# Designing an antibody Fv against a 4,5-dioxygenase

Target, a 4,5-dioxygenase from Pseudomonadota: MTTPQRPVNSHTAYHAHIYFDEQSKALARRLCDASASEFGLKVGRFHEKLVGPHPCWSCQVTLGTRDFDRYIAWLEKNRQQLTVFIHPLTDDDVRDHTEFAYWLGDEIALNLDIFKAT

Starting Fv: VH: EVQLVQSGAEVKKPGASVKVSCKASGYTKDRADMHWVRQAPGQGLEWIGYILPFIGYTTYRRKFQGRVTMTADTSTSTVYMELSSLRSEDTAVYYCARTGPDKDLEYTMLYWGQGTLVTVSS VL: DVQVTQSPSSLSASVGDRVTITCRSSQSISLYDAENTLSWYLHKPGKAPQLLIYEASNRASGVPDRFSGSGSGTDFTLTISSLQPEDFATYYCQQRHEITYTFGQGTKVEIK

The site spans the target's loop residues from Gly40 to Gly52, strand positions Ala13 and Thr62 to Gly64, and a region including Leu89, Asp93 and Phe115. Initially, heavy-chain Asp33 forms a salt bridge with target Lys42, while heavy-chain Asp104 and light-chain Glu55 pair with target Arg45. Numbering is sequential along each chain.

All structures and binding effects here are computed predictions, not laboratory measurements. Each step edits the reference, meaning the best design so far.

## Step 1

Q: Light-chain Glu98, in CDR-L3, lies against the similarly charged target Asp93. What does Glu98→Phe do?

A: It is predicted to boost binding and becomes the reference. The ring rests against target Leu89 and Asp93, probably replacing charge repulsion with useful packing.

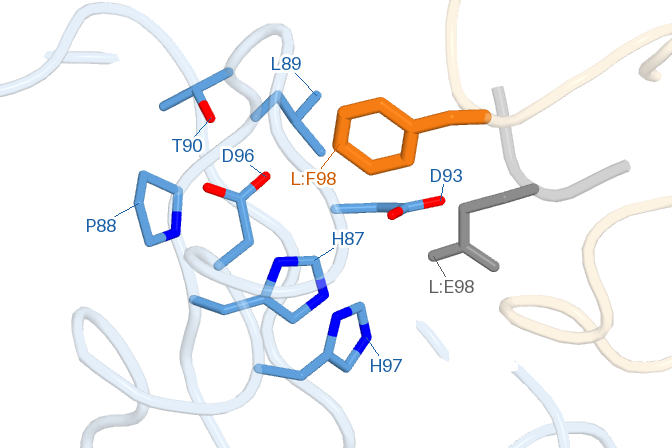
Light-chain Glu98→Phe, with the old side chain gray, the new one orange, and target residues including Leu89 and Asp93 blue. In every panel, a dashed line is a polar contact in that particular model; the text follows the consensus of the predictions, so the two can differ.

## Step 2

Q: In CDR-H3, heavy-chain Lys103 hydrogen-bonds to target Gly44 and Arg45, and Asp104 pairs with that arginine. How do Lys103→Glu and Asp104→Asn fare?

A: Together they are predicted to diminish binding, so the reference stays. Heavy-chain Glu103 keeps its backbone bond to target Arg45 but loses Gly44, and the asparagine only grazes the arginine. Either edit could be responsible.

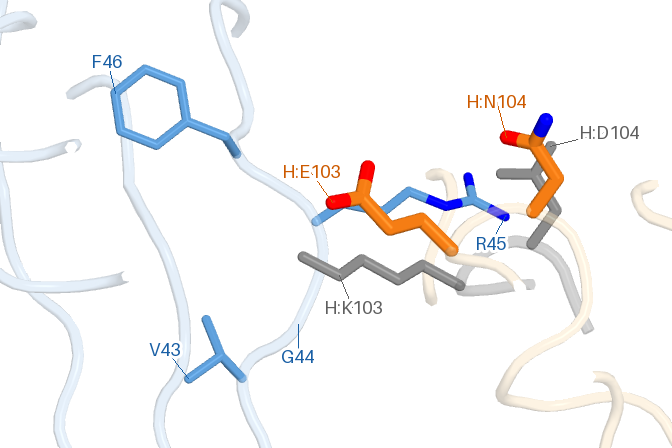
Heavy-chain Lys103→Glu and Asp104→Asn beside target Gly44 and Arg45.

## Step 3

Q: Light-chain Asp33, in CDR-L1, brushes target Gly52. What follows from Asp33→Ile?

A: Predicted binding is about the same, and the edit is dropped. Isoleucine finds no stable partner, although light-chain Tyr32 now meets target Ile114. The edited side chain seems to contribute little.

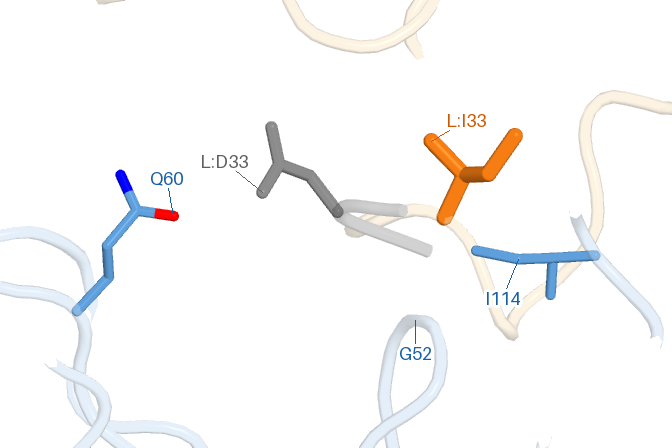
Light-chain Asp33→Ile with target Gly52, Gln60 and Ile114.

## Step 4

Q: Light-chain Tyr32 skims target Gly52 to His54, while light-chain Phe98 contacts target Leu89 and Asp93. What happens with Tyr32→Asn and Phe98→Leu?

A: The pair is predicted to diminish binding and is discarded. The asparagine hydrogen-bonds to target Lys49, and the leucine touches target Asp93 and Phe115. New contacts apparently fail to compensate for losing one or both aromatic rings.

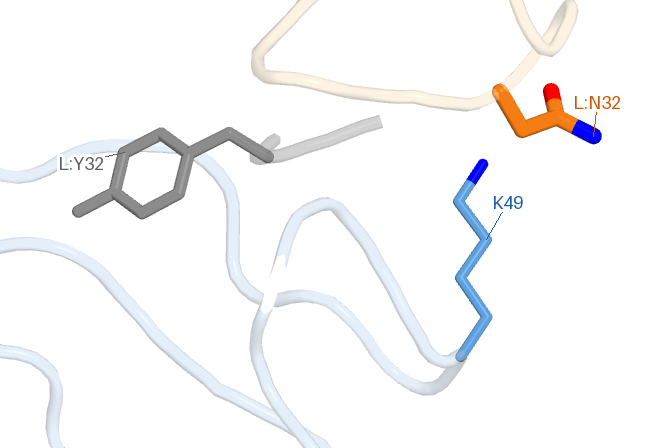
Light-chain Tyr32→Asn near target Lys49, with the old binder overlaid on the new pose.

## Step 5

Q: Heavy-chain Leu52, in CDR-H2, just reaches target Thr62. What is the effect of Leu52→Ile?

A: Binding is predicted to hold steady, and leucine stays. Isoleucine makes the same marginal contact, as might be expected from a nonpolar side chain of equal size.

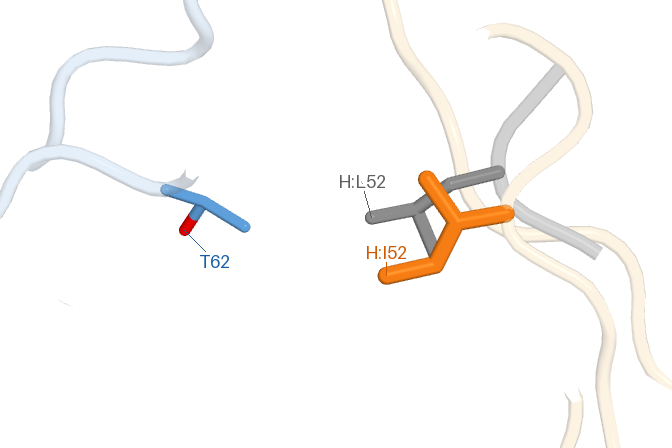
Heavy-chain Leu52→Ile beside target Thr62.

## Step 6

Q: Heavy-chain Ile55, in CDR-H2, sits against target Gly64, and heavy-chain Lys103 engages target Gly44 and Arg45. How do Ile55→Val and Lys103→Trp compare with the reference?

A: They are predicted to diminish binding, and neither is kept. The modelled complex is too uncertain for its contacts to be read. Lost packing from the smaller valine and crowding from tryptophan are both possible causes.

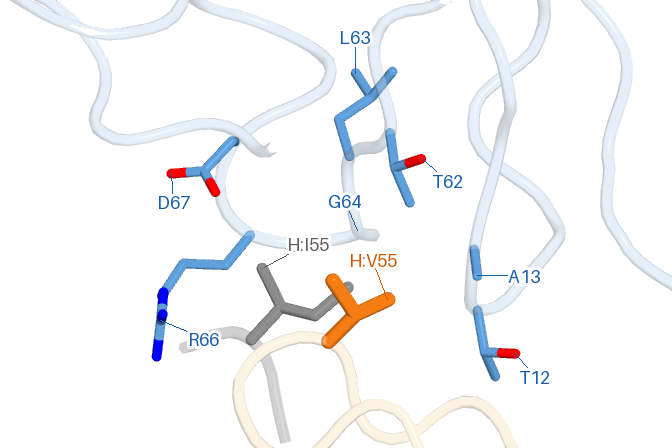
Heavy-chain Ile55→Val with target Thr62, Leu63 and Gly64.

## Step 7

Q: Heavy-chain Tyr57, also in CDR-H2, leans on target Ala13. What does Tyr57→Ala do?

A: This edit is predicted to diminish binding, so tyrosine remains. No reliable arrangement of the complex emerges. Because nothing else changes, the ring plausibly supplies packing that alanine's methyl group cannot.

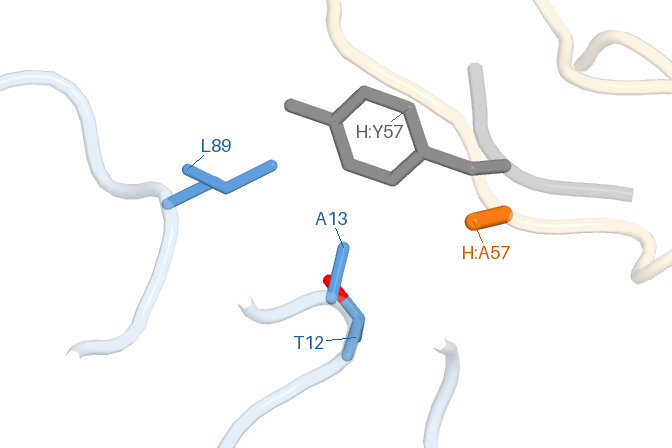
Heavy-chain Tyr57→Ala with target Thr12, Ala13 and Leu89.

## Step 8

Q: Heavy-chain Arg31, in CDR-H1, runs along target Gly40 to Lys42, bonding to the Gly40 backbone. Heavy-chain Lys103 bonds to target Gly44 and Arg45. What comes of Arg31→Lys with Lys103→Leu?

A: The combination is predicted to boost binding and becomes the reference. Heavy-chain Lys31 keeps the bond to target Gly40, and its backbone now bonds to target Lys42. The leucine preserves packing against target Gly44 and Arg45, plus the backbone bond to the latter, although heavy-chain Asp104 loses its salt bridge.

Removing a positive charge beside target Arg45 may help, as may the added backbone bond, but the edits cannot be credited separately.

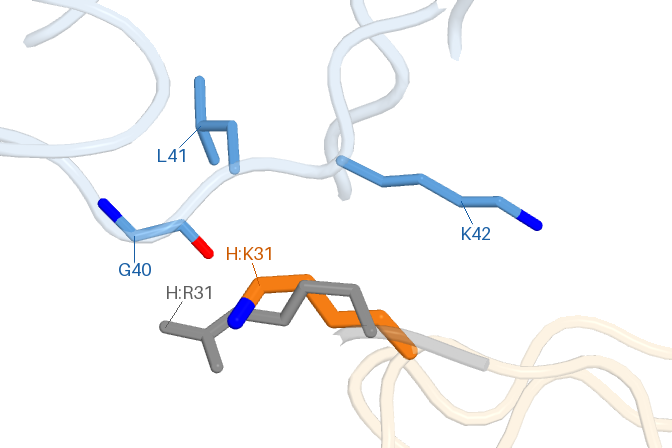
Heavy-chain Arg31→Lys alongside target Gly40, Leu41 and Lys42.

## Step 9

Q: Heavy-chain Leu103 lies against target Gly44 and Arg45, while light-chain Tyr32 currently has no consistent partner. What do Leu103→Trp and Tyr32→Asn yield?

A: Binding is predicted to diminish, and the reference stands. Tryptophan still touches target Arg45 but loses the backbone bond and the contact with target Gly44. The asparagine again bonds to target Lys49. Tryptophan may be too bulky here, though neither edit is tested alone.

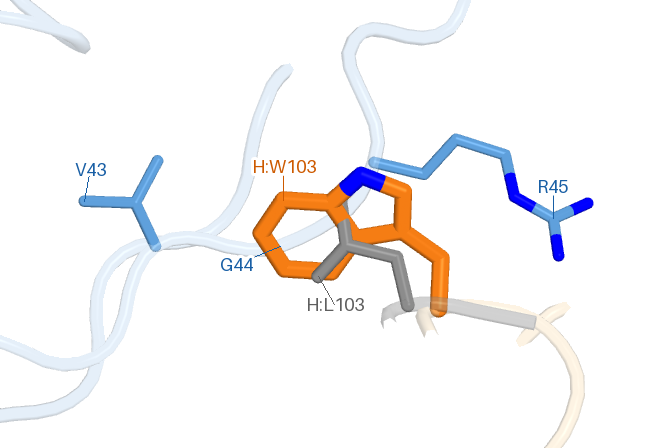
Heavy-chain Leu103→Trp beside target Val43, Gly44 and Arg45.

## Step 10

Q: Light-chain Phe98 now nestles among target His87, Asp93 and His97. What does Phe98→Leu do by itself?

A: It is predicted to diminish binding, so phenylalanine stays. Leucine contacts target Asp93 and Phe115 but neither histidine. A broad, flat ring probably fills this spot better, which could also account for step 4.

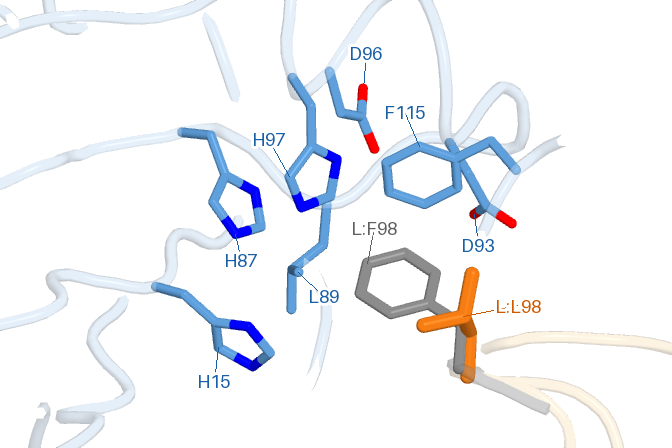
Light-chain Phe98→Leu among target His87, Asp93, His97 and Phe115.

## Step 11

Q: In CDR-L1, light-chain Ala34 grazes target His47 and Val51, and light-chain Glu35 makes no lasting contact. What follows from Ala34→Gly and Glu35→Arg?

A: They are predicted to diminish binding sharply and are discarded. The new arginine presses against target Arg45. Heavy-chain Lys31 and Leu103 lose their backbone bonds to the target, although heavy-chain Asp104 regains its salt bridge. Repulsion between the arginines is a likely cause, and glycine's flexibility may contribute.

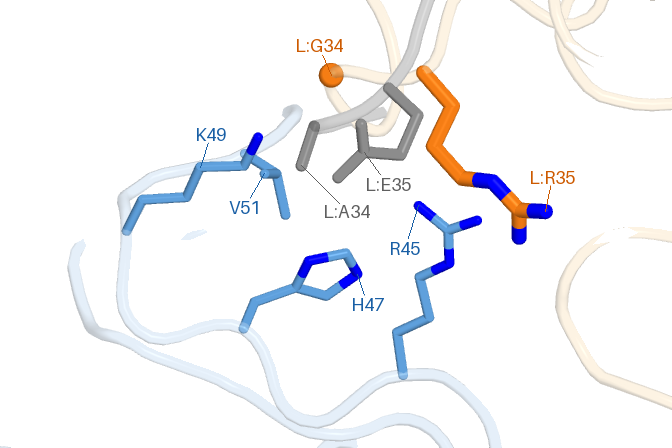
Light-chain Ala34→Gly and Glu35→Arg with target Arg45, His47, Lys49 and Val51.

## Step 12

Q: Light-chain Glu35 still lacks a steady partner, and light-chain Ile99, in CDR-L3, only brushes target Thr90. What follows from Glu35→Tyr and Ile99→Lys?

A: They are predicted to boost binding greatly, giving a new reference. Tyrosine lies against target Arg45, His47 and Lys49 and hydrogen-bonds to the histidine. The new lysine bonds to the backbone of target Thr90 and forms a salt bridge with target Asp93.

Engaging these nearly idle positions seems to outweigh losses elsewhere, including the backbone bond of heavy-chain Leu103. Each edit's share is unknown.

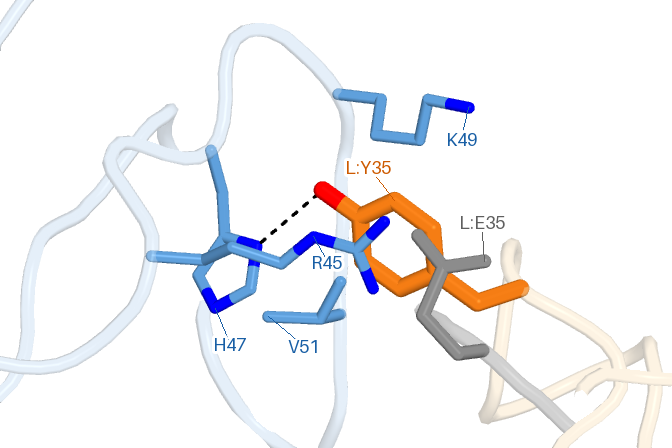
Light-chain Glu35→Tyr with target Arg45, His47 and Lys49.

## Step 13

Q: Light-chain Ala34 now touches target Lys49, and light-chain Lys99 holds target Thr90 and Asp93. How do Ala34→Gly and Lys99→Arg fare?

A: Predicted binding hardly moves, and the reference is retained. Arginine reproduces lysine's interactions, suggesting that either positive side chain serves. The glycine backbone bonds to target Lys49 and heavy-chain Leu103 recovers its backbone bond, while light-chain Tyr35 loses target His47 and Lys49. Gains and losses may cancel.

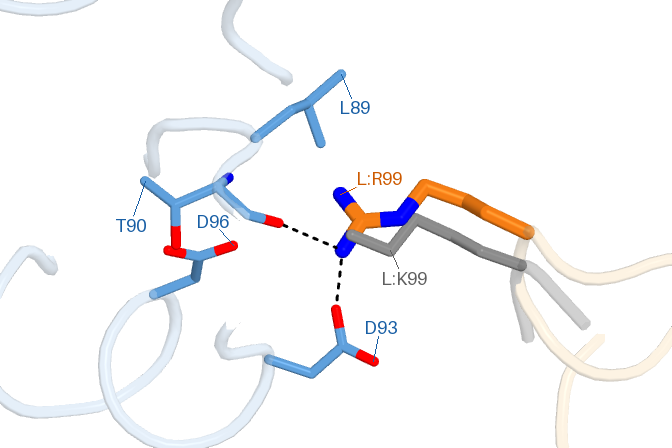
Light-chain Lys99→Arg near target Thr90 and Asp93.

## Step 14

Q: Light-chain Gln27, in CDR-L1, makes glancing contact with target Ala117. What does Gln27→Val change?

A: It is predicted to leave binding much as it is, so glutamine stays. Valine settles against target Ala117, and light-chain His97 bonds to the backbone of target Ile114. These added contacts do not explain the level result.

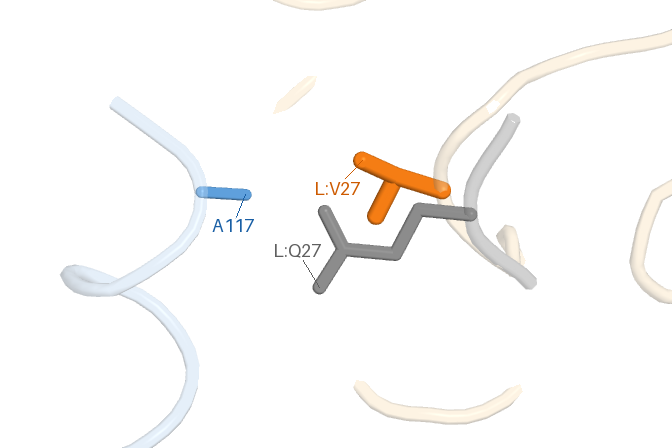
Light-chain Gln27→Val beside target Ala117.

## Step 15

Q: Heavy-chain Lys31 contacts target Gly40 to Lys42, and light-chain Tyr35 meets target Arg45, His47 and Lys49. What happens with Lys31→Glu and Tyr35→Glu?

A: The pair is predicted to diminish binding and is not adopted. Heavy-chain Glu31 keeps target Lys42 but loses Gly40 and Leu41. Light-chain Glu35 touches target Ile114 in place of the tyrosine's partners. Negative charge apparently cannot replace those specific contacts, even on a basic loop, though either edit could dominate.

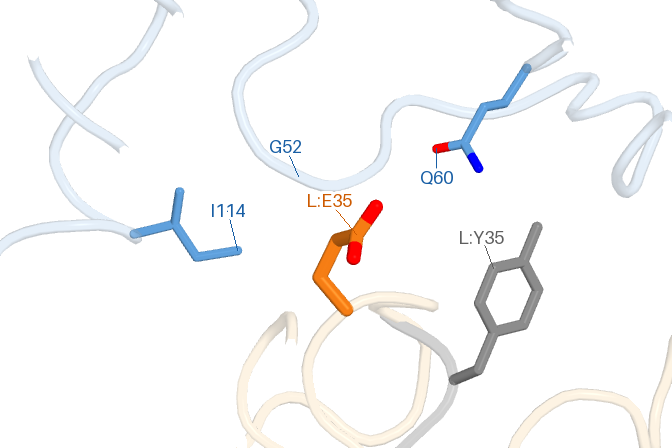
Light-chain Tyr35→Glu with target Gly52, Gln60 and Ile114, the old binder overlaid on the new pose.

## The best design and what the target wants

The step 12 design ranks best overall, with predicted binding far above that of the start. It carries heavy-chain Arg31→Lys and Lys103→Leu, and light-chain Glu35→Tyr, Glu98→Phe and Ile99→Lys.

Final Fv: VH: EVQLVQSGAEVKKPGASVKVSCKASGYTKDKADMHWVRQAPGQGLEWIGYILPFIGYTTYRRKFQGRVTMTADTSTSTVYMELSSLRSEDTAVYYCARTGPDLDLEYTMLYWGQGTLVTVSS VL: DVQVTQSPSSLSASVGDRVTITCRSSQSISLYDAYNTLSWYLHKPGKAPQLLIYEASNRASGVPDRFSGSGSGTDFTLTISSLQPEDFATYYCQQRHFKTYTFGQGTKVEIK

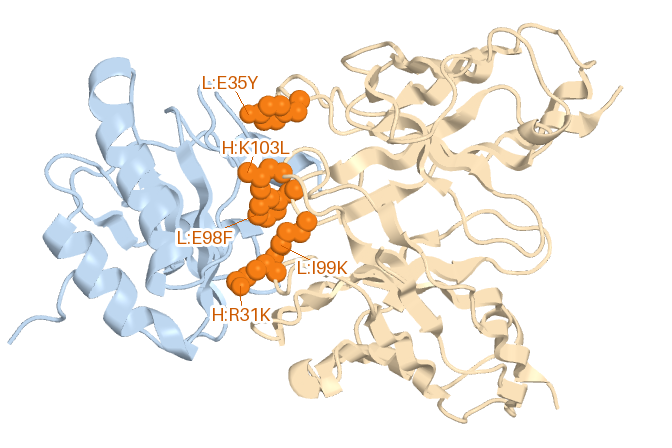
The final complex, with the target pale blue, the binder pale orange, and side chains that differ from the start as orange spheres.

Around target Asp93, the predictions favor an aromatic ring at light-chain 98, the edit best supported in isolation, and lysine or arginine at light-chain 99. Along the target's basic loop, paired edits favor light-chain Tyr35, heavy-chain Lys31 and a medium-sized nonpolar residue at heavy-chain 103. Heavy-chain Asp33 and light-chain Glu55 supply salt bridges to target Lys42 and Arg45, though neither is varied. Against the target's strands, the predictions favor keeping the heavy-chain Tyr57 ring and, less certainly, Ile55.

Light-chain 27 and 33 and heavy-chain 52 tolerate the substitutions tried. The predictions discourage glutamate or leucine at light-chain 98 and alanine at heavy-chain 57. On paired evidence only, they also discourage tryptophan at heavy-chain 103 and a charged residue at light-chain 35, especially an arginine facing target Arg45.